Nanobody substitutions against the MIB/HERC2 domain of MIB1

The starting design is a 124-residue nanobody that lies across the strands of the MIB/HERC2 domain of mouse MIB1, an E3 ubiquitin-protein ligase, with its CDR3 loop reaching the neighboring target loops. Every structure and binding outcome here comes from computation, and none from experiment.

Target sequence: NNRVMVEGVGARVVRGPDWKWGKQDGGEGHVGTVRSFESPEEVVVVWDNGTAANYRCSGAYDLRILDSA

Starting design: QVQLVESGGGLVQPGGSLRLSCAASGFTFSKYFMNWVRQPPGKGLEWVSAISSKRGDTYYADSVEGRFTIIRDNDKKMVYLQMTSLKTEDTAVYYCARVGDPDSGDSGGLAEPEGQGTQVTVSS

Structure prediction before any mutation:
């Protein structure tokens, strides 16, 4: 599911099914915001707990869209 | 042992400039996304800036873009934050933080600051 690319910059995300990055997000259920795309396959997320890094959004899915509707 | 030591803070007037430094040790510095984050008085942590490990791409919060510049020196294991046009809203304790990324293959790093930080106070 490549919804992160569809929603784009500003999308609210949580760790996804291929997450392997420990507690970089602050732990399960913590939310971040998509800040930028480094490439079609990698996205920079700023986590609510204060740090940013890049994550995979194609081929592997480190993130998923927060379904808060 | 991982260490991040922030320095360079101080008291400045609005419109002033400061350069913060972060000295890193105990990890493979070149493999980490490096961040500046800050904690304003009475508030939680707020992201300021980041610089990628591999390409050196820079990212800034909207509130600081155009005024702050993040720089890394992998040889010296240093991260800097050059701040200009400082505002009272920039008053905070500033921390550097490290995060491993997909290009490094390293899941290490913490979502939280690991150093004591450096105080920046902007006041007339």
């Amino acid at each position: 599911n490549n919804r992160v690319m569809v929603e784009g910059v500003g999308a609210r995300v949580v760790r996804g099914p291929d997450w392997k990055w420990g507690k970089q997000d602050g732990g399960e259920g913590h939310v971040g915001t998509v800040r930028s795309f480094e490439s079609p396959e990698e996205v920079v997320v700023v986590w609510d707990n204060g740090t940013a890094a890049n994550y995979r959004c194609s081929g592997a899915y480190d993130l998923r869209i927060l379904d808060s509707a | 042992q991982v260490q991040l030591v922030e320095s360079g803070g101080g008291l400045v007037q609005p419109g002033g400039s400061l350069r913060l430094s972060c000295a890193a040790s105990g990890f493979t510095f070149s493999k980490y996304f490096m961040n500046w984050v800050r904690q304003p008085p009475g508030k939680g942590l707020e992201w300021v800036s980041a610089i990628s490990s591999k390409r050196g791409d820079t990212y800034y919060a909207d509130s600081v873009e155009g005024r702050f510049t993040i720089i890394r020196d992998n040889d010296k294991k240093m991260v800097y934050l050059q701040m200009t046009s400082l505002k009272t809203e920039d008053t905070a304790v500033y921390y550097c933080a490290r995060v491993g990324d997909p290009d490094s293959g390293d899941s290490g790093g913490l979502a939280e600051p690991e150093g004591q930080g450096t105080q920046v106070t902007v006041s007339s």

Numbering runs sequentially along each chain, without an antibody scheme. Binder F33, N35, W47 and V99 cover a patch built around target V44, V46 and T51 to N54. Binder D62 and E65 form salt bridges with target R35, while binder R55, D57 and Y59 surround target E38. In CDR3, P102 and S107 rest against target W21, and the G100 and G108 backbones hydrogen-bond to target Q24. Each step changes the binder and is compared with the parent, the best design so far.

Q: What does S107G, in CDR3, do?

A: It is computed to be unfavorable. The serine lies against target W21, and with glycine the binder has no reliable modelled placement. Lost packing or a looser loop may be responsible. The parent stays.

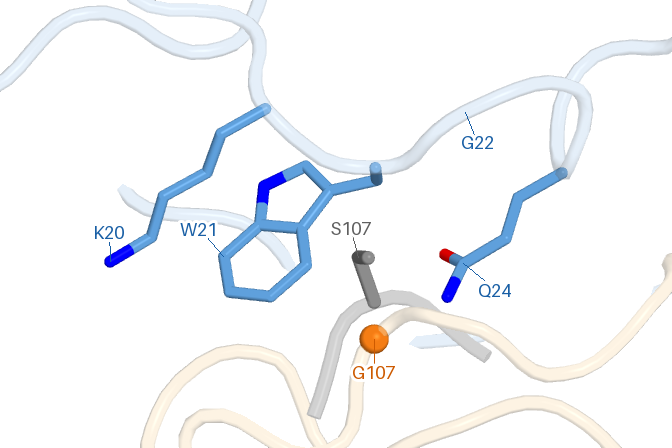
S107G beside target K20, W21, G22 and Q24, with the old side chain gray, the new one orange and target residues blue. Each close-up shows one of several predicted models, with close polar atoms joined by dashes; some don't hold up in repeat predictions, and the text doesn't count them.

Q: How does A111L, late in CDR3, fare?

A: This substitution is computed to be strongly unfavorable. Alanine only grazes target K23, Q24, G26, N49 and T51, and the leucine variant cannot be placed with confidence. With so many neighbors, there may be too little room for a larger side chain. A111 stays.

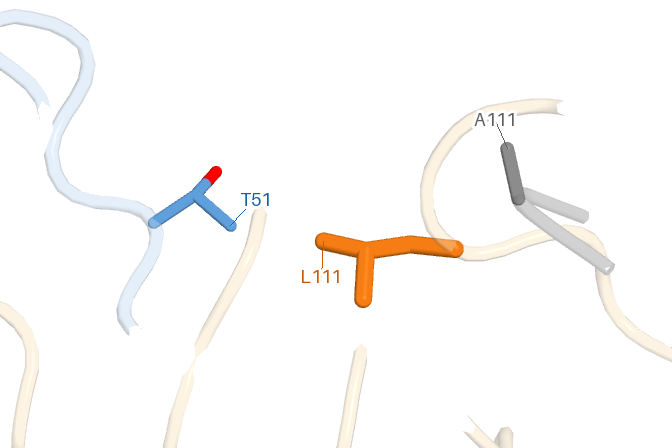
A111L, shown with target T51.

Q: What happens when CDR3 takes D103G and A111P together?

A: The pair is computed to be unfavorable, though with some doubt. Glycine removes a negative charge near target E42, and proline settles against target K23 and Q24. Binder D101 gains a hydrogen bond to target N54 but brings its own negative charge near target E42. Binder E65 loses its salt bridge to target R35, and binder G100 its backbone bond to target Q24. These costs may outweigh the gains, but neither substitution can be blamed alone. Both are dropped.

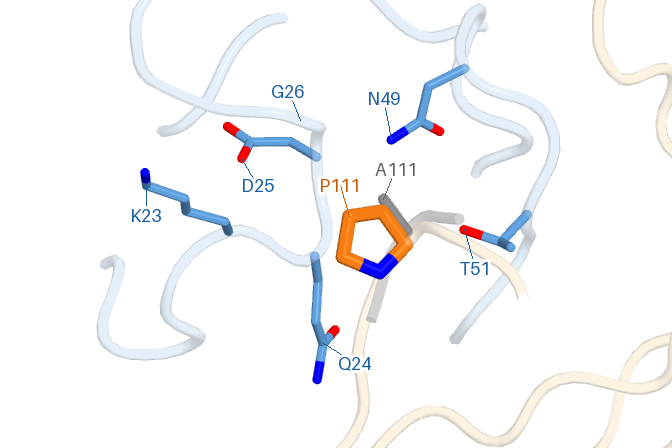
A111P among target K23 to G26, N49 and T51.

Q: What comes of F33K, in CDR1?

A: The change is computed to be highly unfavorable. The phenylalanine ring covers target V44, A52, A53 and N54, whereas lysine yields no dependable model of the complex. A flexible, charged side chain is probably a poor match for this largely nonpolar patch. F33 remains.

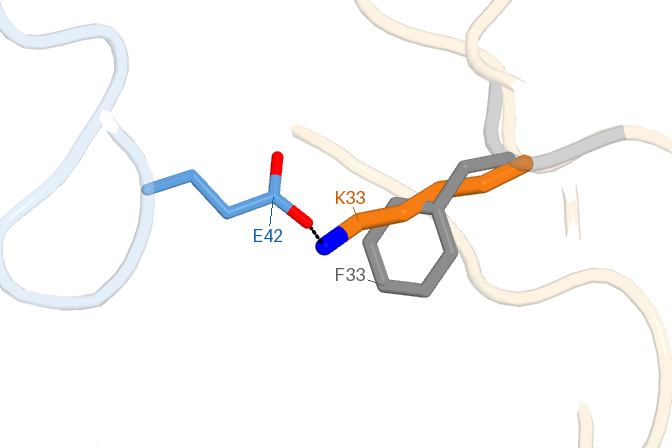
F33K, shown with target E42.

Q: How does S107Q compare with the parent?

A: It is computed to be about neutral. Glutamine extends the contact with target W21 to K20 and G22 and hydrogen-bonds to the target K20 backbone. Binder D103 also gains a bond to target N54. However, binder R55 loses its bond to the target E38 backbone, and binder Y59 and P102 lose packing against target S36 and R56, respectively. The changes appear to cancel, and the starting design is still the parent.

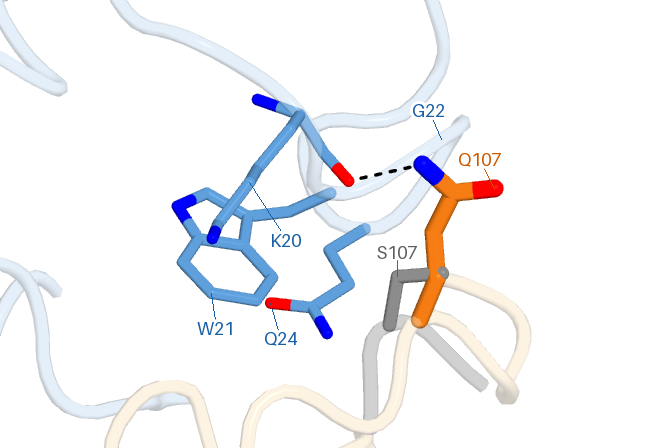
S107Q near target K20, W21, G22 and Q24.

Q: What about D57N, in CDR2, combined with S107G?

A: Together they are computed to be favorable. Aspartate holds a negative charge near target E38, while neutral asparagine packs against that glutamate and hydrogen-bonds to it. Glycine only brushes target W21 and Q24, and binder R55 loses its bond to the target E38 backbone. Since S107G alone is unfavorable on the same parent, the gain likely comes from D57N relieving repulsion. Both substitutions enter the new parent.

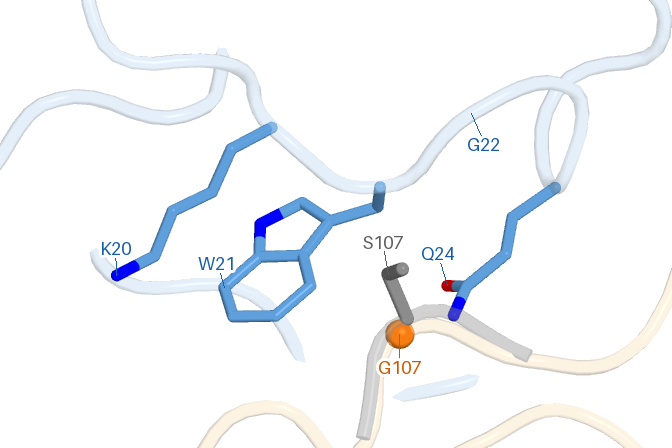
S107G near target K20, W21, G22 and Q24.

Q: What is the effect of P102M, in CDR3?

A: Methionine is computed to be favorable. In this parent, proline contacts target W21 and N54. Methionine keeps those, adds target E42, Y55 and R56, and makes a backbone hydrogen bond to target N54. Proline has a constrained backbone with no amide hydrogen, so replacing it plausibly permits both the bond and the wider fit. Binder F33 loses contact with target A52, and binder W47 and E65 with target R35. P102M is carried forward.

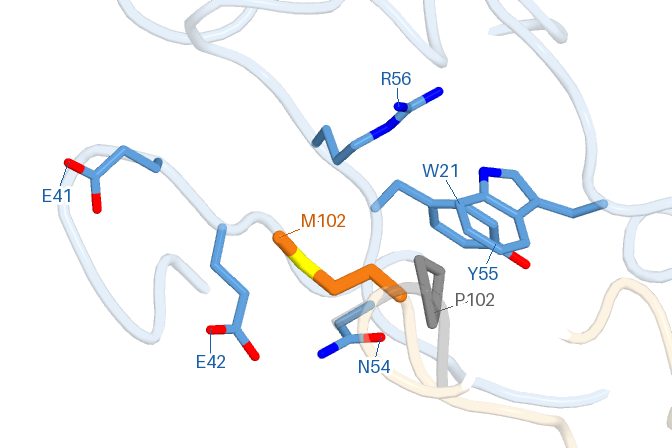
P102M among target W21, E42, N54, Y55 and R56.

Q: How does M102V fare at the same position?

A: It is computed to be favorable. Valine touches the same five target residues and keeps the backbone bond. Elsewhere, binder R55 loses its packing against target E38 and its salt bridges to target E38 and E42, and binder D103 comes near the like charge of target E42. The contacts do not explain the gain, though a compact, branched side chain may steady the loop. This variant becomes the parent.

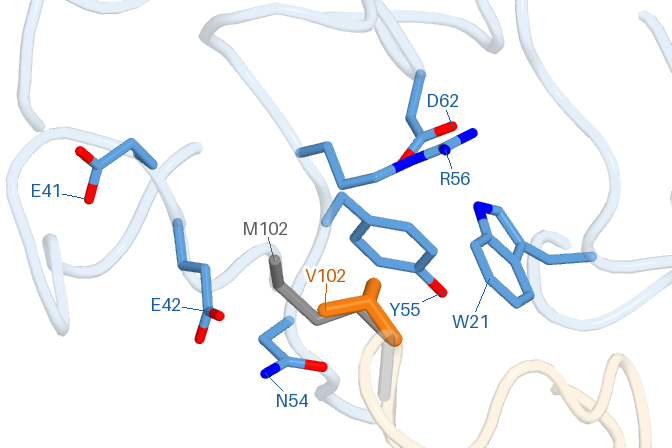
M102V among target W21, E42, N54, Y55 and R56.

Q: What do F33Q and V99H, in CDR1 and CDR3, do together?

A: The combination is computed to be strongly unfavorable. In the parent, F33 lies against target E38, V44, A53 and N54, and V99 against target Q24, T51 and A53. The variant has no trustworthy placement. More polar side chains probably spoil the nonpolar cover over target A53, although their separate effects are unknown. Neither is kept.

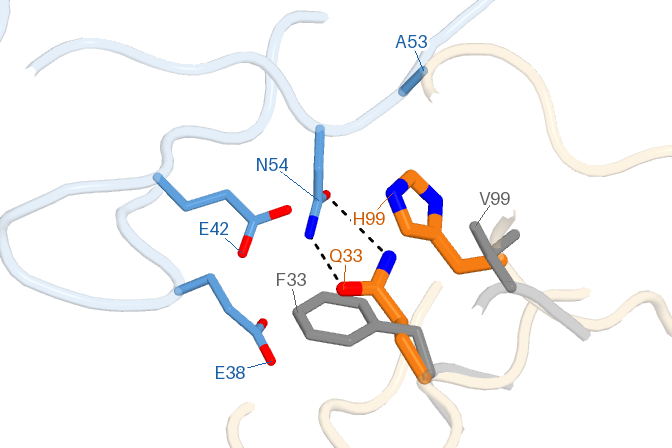
F33Q and V99H, shown with target E38, E42, A53 and N54.

Q: What follows from L110H, in CDR3?

A: Histidine is computed to be slightly unfavorable. Leucine makes only glancing contact with target K23, Q24 and T51. Histidine leans on target K23, and binder R55 regains salt bridges to target E38 and E42. These added contacts leave the small decline unexplained. L110 stays.

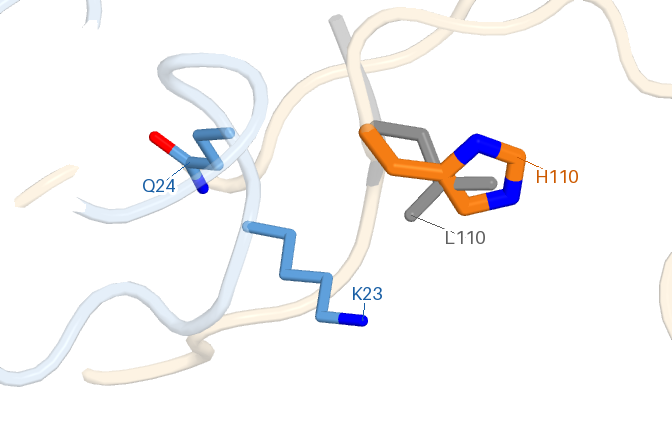
L110H beside target K23 and Q24.

Q: And L110G?

A: This step is computed to be roughly neutral. Leucine's light contacts give way to a backbone hydrogen bond to target T51. Binder F33 gains packing against target A52, and binder V37 and W47 against target G50, while binder V102 loses its packing against target N54. The leucine side chain seems dispensable, but the parent is unchanged.

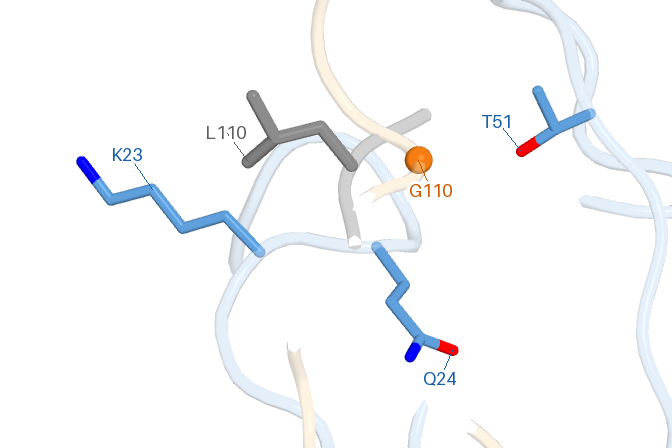
L110G beside target K23, Q24 and T51.

Q: What does A111P do on its own?

A: It is computed to be unfavorable. Alanine now sits against target Q24 and D25, and proline meets target G26 instead. Binder F33 regains contact with target A52, and binder R55 its packing and salt bridge with target E38, evidently without compensating. Proline's ring may disturb a fit that suits a small residue. Alanine is retained.

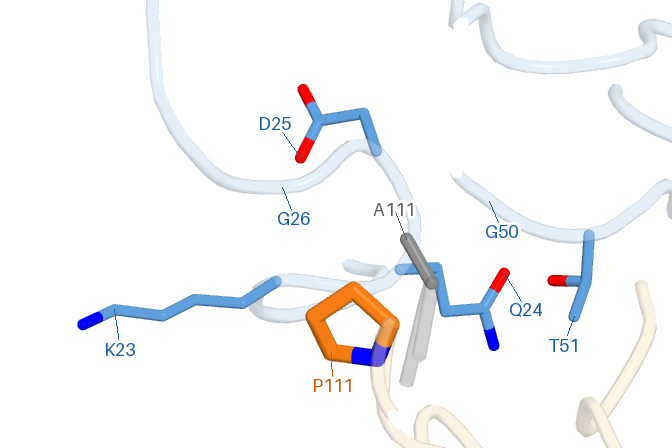
A111P among target K23 to G26, G50 and T51.

Q: How do V102P and L110P fare as a pair?

A: The two prolines are computed to be unfavorable. Position 102 loses its backbone bond to target N54 and packs only against target K20 and W21. Position 110 goes from light contact to none that persists, and binder G108 loses its backbone bond to target Q24. Binder F33 and W47 gain some packing, and binder D103 leaves target E42. The result fits the earlier preference at 102, but L110P may contribute. Both are set aside.

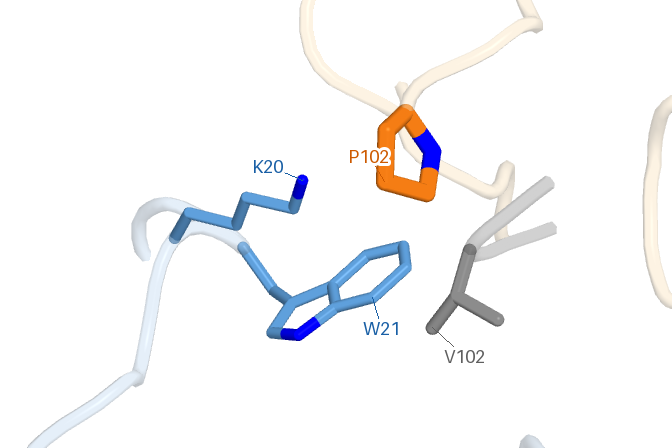
V102P, shown with target K20 and W21.

Q: What is the effect of S52N, in CDR2?

A: It is computed to be probably unfavorable. Serine and asparagine both hydrogen-bond to target E38. Binder V37 and W47 gain packing against target G50, and binder Y59 against target E38, so the contacts offer no clear cause. S52 stays.

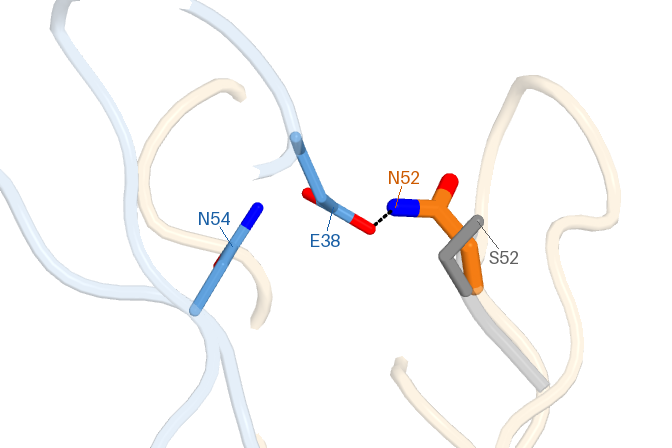
S52N beside target E38 and N54.

The best design of the series carries D57N, P102V and S107G. It is computed to be far more favorable than the start, with moderate confidence in its predicted interface.

Final design: QVQLVESGGGLVQPGGSLRLSCAASGFTFSKYFMNWVRQPPGKGLEWVSAISSKRGNTYYADSVEGRFTIIRDNDKKMVYLQMTSLKTEDTAVYYCARVGDVDSGDGGGLAEPEGQGTQVTVSS

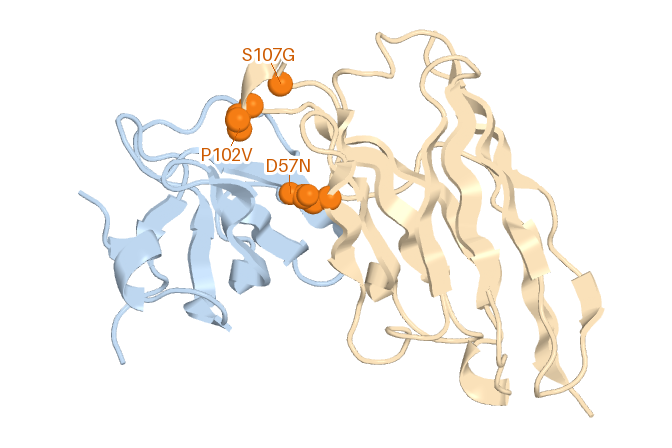
The final complex, with the target pale blue, the binder pale orange and side chains that differ from the start as orange spheres.

The predictions favor a binder that covers the patch around target V44 and A53 with nonpolar side chains, here F33 and V99, with N35 and W47 alongside. At binder 102 they prefer valine, then methionine, over proline, with broad packing around target W21 and Y55 and a backbone bond to target N54. The final model also keeps salt bridges from binder D62 and E65 to target R35 and backbone bonds to target Q24, though no step tests these directly.

Near target E38, the predictions favor neutral polar groups. Binder S52 and Y59 supply the final hydrogen bonds, while N57 may matter mostly for lacking a negative charge. Binder 111 does best as alanine, and extra contacts at 107 or 110 bring no predicted gain. The changes to avoid are lysine at binder 33, polar replacements at 33 and 99 together, leucine or proline at 111, and glycine at 107 without D57N.